One leucine stands out on this face of TsaE, a tRNA threonylcarbamoyladenosine biosynthesis protein from an unclassified member of the Parcubacteria group. It sat in a helix, next to an arginine, and four side chains of the starting nanobody gathered around it. Every structure and binding outcome here was computed, and none was measured.

Target sequence: MITRSPAETRAAGQAFARQLQAGDVVLLEGPLGSGKTLFVQGIAEGLGASALVTSPSFVLLQEYPLSAERVLRHLDLYRLHDPTVDLDRLGLPELLADPQAITVVEWADRMPVEALAKESRRVHVRFEHGQRENERTLDIDRPQ

Starting nanobody: EVQLVESGGGLVQAGGSLRLSCVASGIPISENIMAWYRQPPGNERDWVATILISFIMYADSVKGRFTVSRDNAKNTLYLQMNSLEPEDTATYYCWDFDTDIWGQGTLVTVSS

In silico complex, binder last:
């Protein structure tokens, strides 16, 4: 799909959130400034999160309560030096396996495949800059 | 030079409690990503807990029994261990993400 403004990218995230279930892991890939964090802001709004979502690049992980049983987790792998080692050392594979969480991962191309359980429900979203300055291309590829 | 020093290990009976300390020098810990690990005898290091600025994660095996905290004035990370079980017997380490420095470890032995 193509979006033509920050507002459209955010709205795309909000619409996408309707497809999400607890236990889903959303894997966002794309260059800096491609709209990943705006898309996550839309997801959070669509899920009814009460707090403003900001990029967790500095802090690695932020958590947003959704209900007594669900949580939205926003993970950003940009800061990891060696993702294969760092993910394990930080305890992130156990967190990614939480059946009550919806986890959104920015810079997910840095994540080793073994960090996710084979049976995990995952959705890949690939971002690219479009032909125009405010254009973005979003490719949503839901596995079986 | 950055250094992490754990203390507070020892022998404790099952059901007991123990508090471990990790004193940092050469870095402030107030906003650092840090973790506790443990290494049971003859085994690899296992993740116990990670502390971020506003969030703490725990391994499922220790949830509800262990609590991590910081004392920024003392530059110290704590691990409060309650309801200890023989399976908690291990050398406990603290680790700092940014520096990749480990402490020397402190031995905890839980007897049945």

Residues are numbered sequentially along each chain, without an antibody numbering scheme. The leucine was the target's L90, surrounded by the binder's W47, T50, W95 and F97. Each design added mutations to the running best, beginning with the starting nanobody.

## Design 1: F55I

The binder's F55, in CDR2, lay against L61 and E63 on a target strand. Swapping it for isoleucine was predicted to leave binding as it was. I55 kept both contacts and added the target's Q62, suggesting that a branched hydrocarbon could cover this strand about as well as a ring. The mutation was not kept.

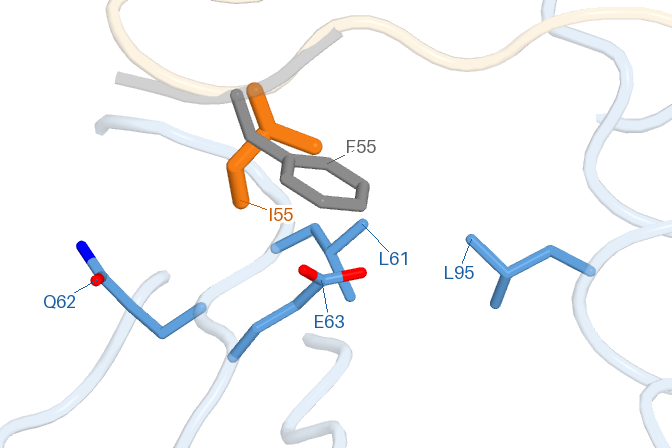
F55I near the target's L61, Q62, E63 and L95, with the old side chain in gray, the new one in orange and target residues in blue. Here and below, any dashes link polar atoms that lie close in one sampled model; the description keeps to bonds found in a majority of the models.

## Design 2: L52Y and F97L

L52 in the binder's CDR2 touched the target's L61, while F97 in CDR3 rested on the target's L80, D86 and L90. With L52Y and F97L, this was likely a much poorer binder than the running best. The complex could not be modelled reliably, so there were no new contacts to read. Tyrosine may have crowded position 52, or leucine may have underfilled the space at 97. Both were discarded.

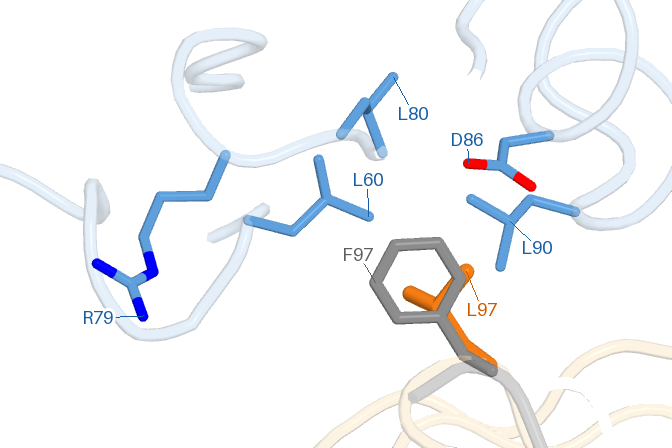
F97L with the target's L60, R79, L80, D86 and L90.

## Design 3: W95L and D98W

In the binder's CDR3, W95 leaned on the target's R89 and L90, and D98 formed a salt bridge with the target's R79. Together, W95L and D98W were a predicted loss for binding. No dependable binding arrangement emerged. The pair removed both a broad ring and a charge pairing, and either could have mattered. Neither mutation went forward.

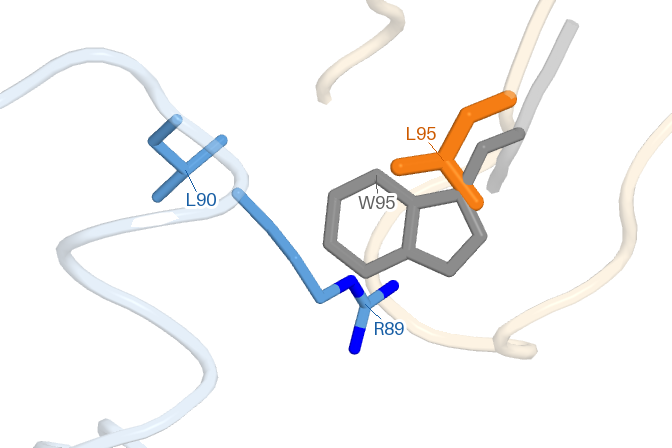
W95L beside the target's R89 and L90.

## Design 4: F97R

This design changed only the binder's F97, the ring against the target's L80, D86 and L90. The computed call for F97R was that binding went sharply down. The nanobody's placement became uncertain. Arginine could in principle pair with D86, but a flexible, charged side chain was probably a poor substitute for a ring next to two leucines. Phenylalanine stayed.

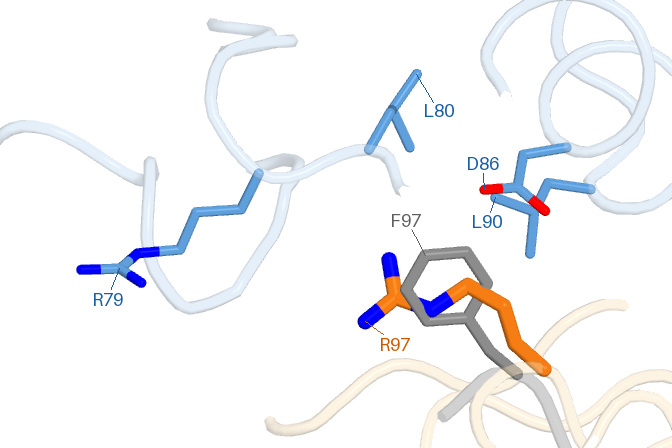
F97R with the target's R79, L80, D86 and L90.

## Design 5: L52V and F97Y

L52V shortened the binder side chain touching the target's L61, and F97Y added a hydroxyl to the ring on the target's L80, D86 and L90. According to the prediction, the pair probably left the nanobody binding more tightly.

Y97 preserved all three contacts and made hydrogen bonds to the target's D86 and the backbone of its H81. V52 only grazed the target's V59, L60 and L61. Elsewhere, the binder's F55 reached the target's L95, and the binder's Y37 lost a hydrogen bond to the backbone of the target's D88. Tyrosine plausibly suited a hydrophobic patch with a polar rim, though its contribution could not be separated from valine's. This became the running best.

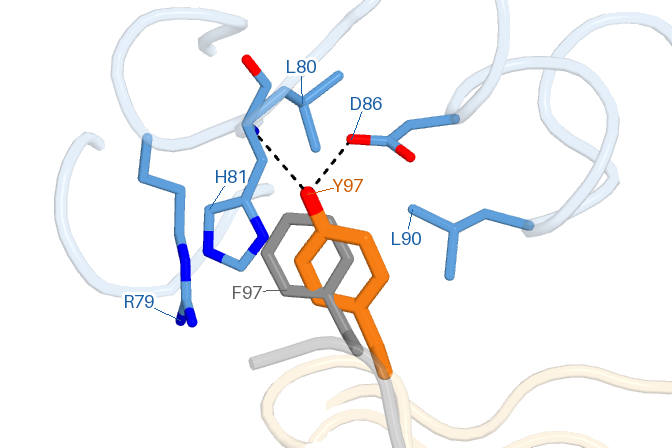
F97Y among the target's R79, L80, H81, D86 and L90.

## Design 6: Y97N

The binder's Y97 now combined packing on the target's L80, D86 and L90 with two hydrogen bonds. Introduced into the running best, Y97N produced a large loss in predicted binding. The modelling gave no trustworthy complex. Asparagine can form hydrogen bonds too, but it was probably too short and polar to reach the same partners and cover the leucines. Y97 was retained.

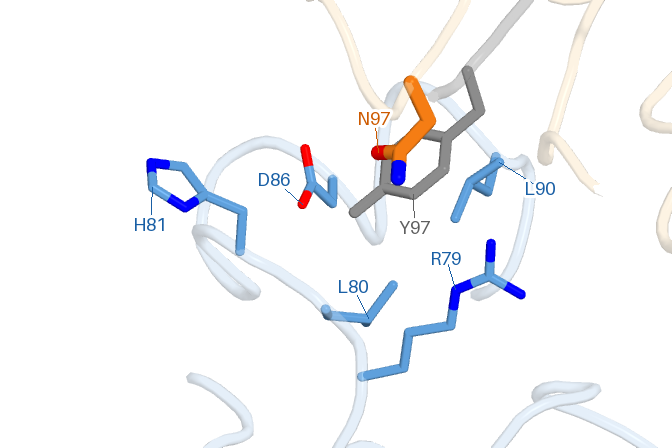
Y97N with the target's R79, L80, H81, D86 and L90.

## Design 7: D100G

D100, in the binder's CDR3, formed a salt bridge with the target's R89. Replacing it with glycine was predicted to weaken binding. G100 made no lasting contact, and the binder's W95 came away from the target's L90, although the binder's I33 picked up the target's R79. Losing the charge pair was the likeliest cause, and glycine may also have loosened the loop. The aspartate stayed.

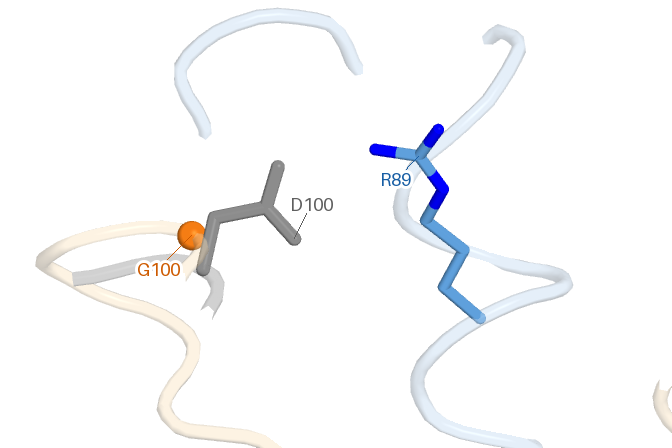
D100G beside the target's R89.

## Design 8: Y58V and Y97W

Y58 in the binder's CDR2 just brushed the target's E94, while Y97 was packed and hydrogen bonded at the patch around the target's D86. With Y58V and Y97W, the model pointed to a poorer binder than the running best.

V58 still only brushed E94. W97 packed against the target's R79, L80, H81, D86 and L90 and kept a hydrogen bond to D86, but lost the one to the H81 backbone. Broader contact may not have repaid that loss, though Y58V could also have contributed. Both were dropped.

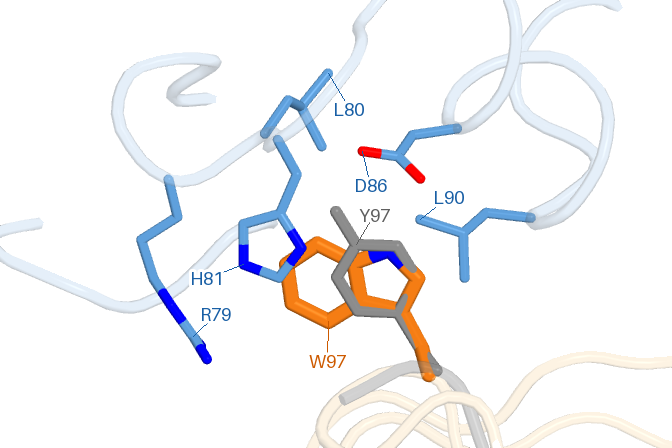
Y97W among the target's R79, L80, H81, D86 and L90.

## Design 9: M57I

The binder's M57, in CDR2, lay against L92 and L95 in a helical part of the target. M57I was a predicted gain for binding. I57 touched only L95, while the binder's I33 gained contact with the target's R79, as it had with D100G. These contacts did not readily explain the gain. Isoleucine, stiffer than methionine, may have given up less freedom on binding. The design became the running best.

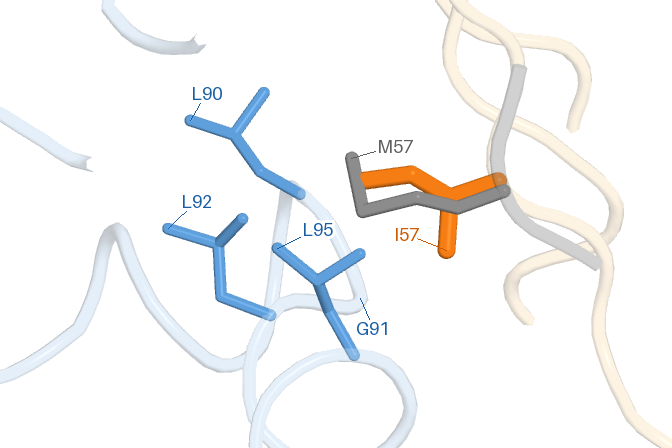
M57I near the target's L90, G91, L92 and L95.

## Design 10: T50D and F55Y

In the binder's CDR2, T50 packed against the target's L90 and hydrogen bonded to its backbone. The binder's F55 by now touched the target's L61, E63, R73 and L95. For T50D with F55Y, the computed verdict was a steep drop in binding. No credible docked structure resulted. Burying a negative charge against L90 would be costly, which made T50D the natural suspect, but neither mutation was tested alone. Both were set aside.

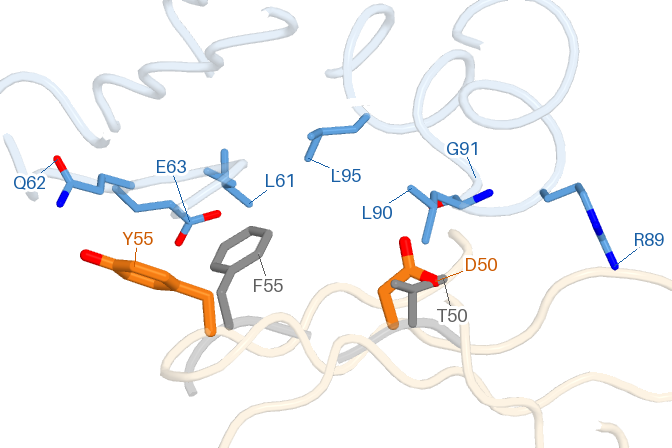
F55Y and T50D with the target's L61, Q62, E63, R89, L90, G91 and L95.

## Design 11: F55I and A59R

F55I again replaced the binder ring lying on the target's L61, E63, R73 and L95. It came with A59R, at a CDR2 position that had no regular contact with the target. In the model, these mutations probably left the nanobody holding the target more tightly.

I55 settled on the target's L61, Q62 and E63, and R59 lightly touched the target's E94. A positive charge may have helped there, since the binder's D60 put a like charge near that glutamate. F55I alone had made no difference earlier, but in a different background, so the credit could not be assigned. Both entered the running best.

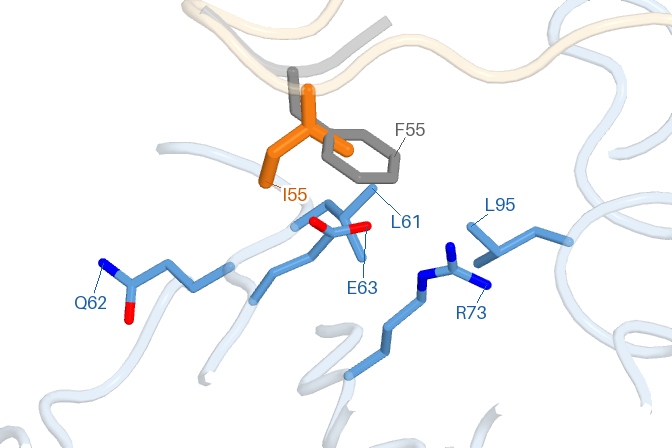
F55I with the target's L61, Q62, E63, R73 and L95.

## Design 12: Y58R

The binder's Y58 had only glancing contact with the target's E94. Introduced into the running best, Y58R produced no net change in predicted binding. R58 touched E94 just as lightly, probably too peripheral to form a useful charge pair. It was not adopted.

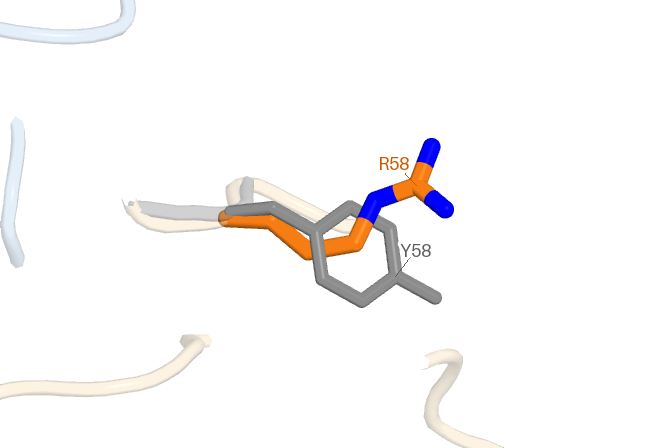
Y58R, with no target residue close enough to be drawn.

## Design 13: N32H

N32, in the binder's CDR1, had no consistent contact with the target. N32H was predicted to leave binding unchanged. Histidine found no steady partner either, as might be expected outside the interface. The running best stood.

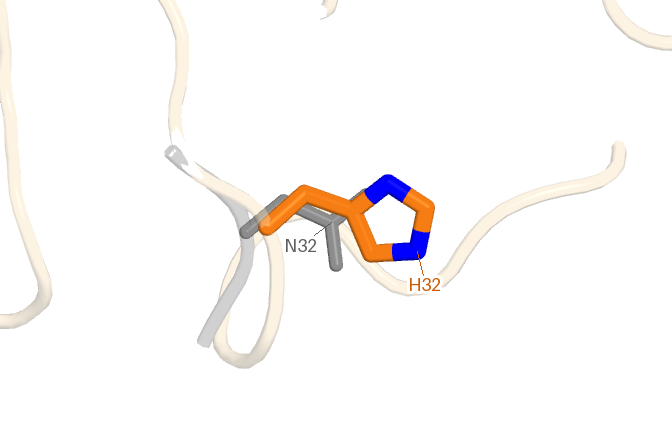
N32H, with no target residue near enough to be shown.

## Design 14: P28N and D98K

The binder's P28, in CDR1, made no steady target contact, whereas its D98 formed the salt bridge to the target's R79. With P28N and D98K, the design was predicted to be on par with the running best.

N28 remained out of contact. K98 gave up the salt bridge and merely skimmed the target's H81, and the binder's I33 lost its contact with R79. That even a charge reversal was tolerated suggested this bridge contributed little, unless P28N compensated. It also hinted that design 3 had suffered from something other than losing the bridge. Neither mutation was kept.

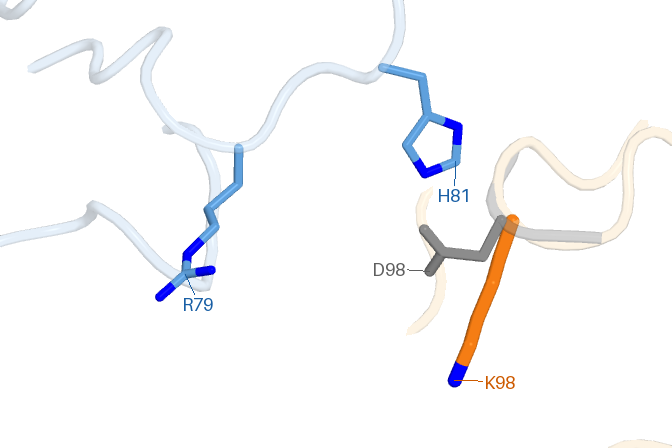
D98K near the target's R79 and H81.

## Design 15: I56T and Y58R

In the binder's CDR2, I56 had no stable target contact and Y58 grazed the target's E94. I56T with Y58R was computed to be binding-neutral. T56 stayed clear of the target and R58 again only grazed E94, so both positions probably lay too far out to matter much. The running best was unchanged.

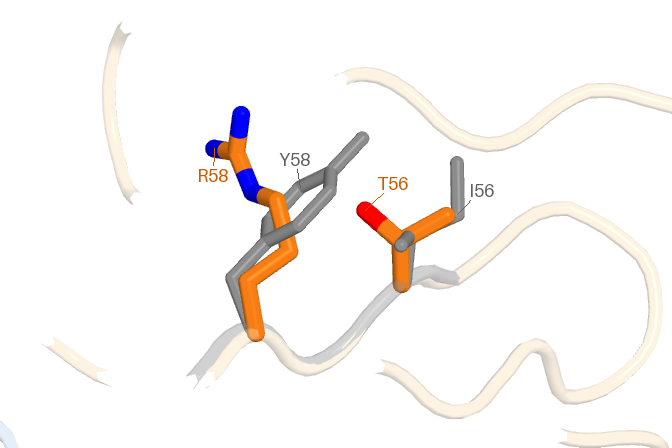
Y58R and I56T, with no target residue close enough to be drawn.

## The overall best

Design 11 was the overall best, carrying L52V, F55I, M57I, A59R and F97Y. Its interface was modelled with confidence, and its predicted binding was far better than the starting nanobody's.

Final sequence: EVQLVESGGGLVQAGGSLRLSCVASGIPISENIMAWYRQPPGNERDWVATIVISIIIYRDSVKGRFTVSRDNAKNTLYLQMNSLEPEDTATYYCWDYDTDIWGQGTLVTVSS

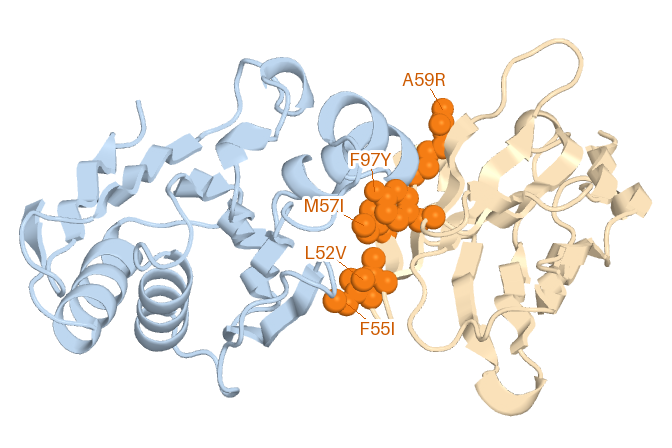
The whole final complex, with the target in pale blue, the binder in pale orange and side chains that differ from the start as orange spheres.

## What this target wants

The predictions favored an aromatic ring at binder position 97, best of all a tyrosine that covered the target's L80 and L90 while hydrogen bonding to D86 and the H81 backbone. They also favored an acid at binder position 100, facing the target's R89. The binder's Y37, W47, T50 and W95 completed the cluster around the target's R89 and L90, though none was tested alone.

In the binder's CDR2, the favored design used branched hydrophobic residues: V52 on the target's V59 and L60, I55 along its strand from L61 to E63, and I57 on its L95. The binder's R59, near the target's E94, may have helped. The substitutions tried at binder positions 28, 32, 56 and 58 offered no predicted gain, and the salt bridge from 98 looked dispensable.

The predictions argued most clearly against arginine or asparagine at binder position 97 and glycine at 100. With less certainty, because these came in pairs, they also disfavored an acid at 50, tyrosine at 52, leucine at 95, and leucine or tryptophan at 97.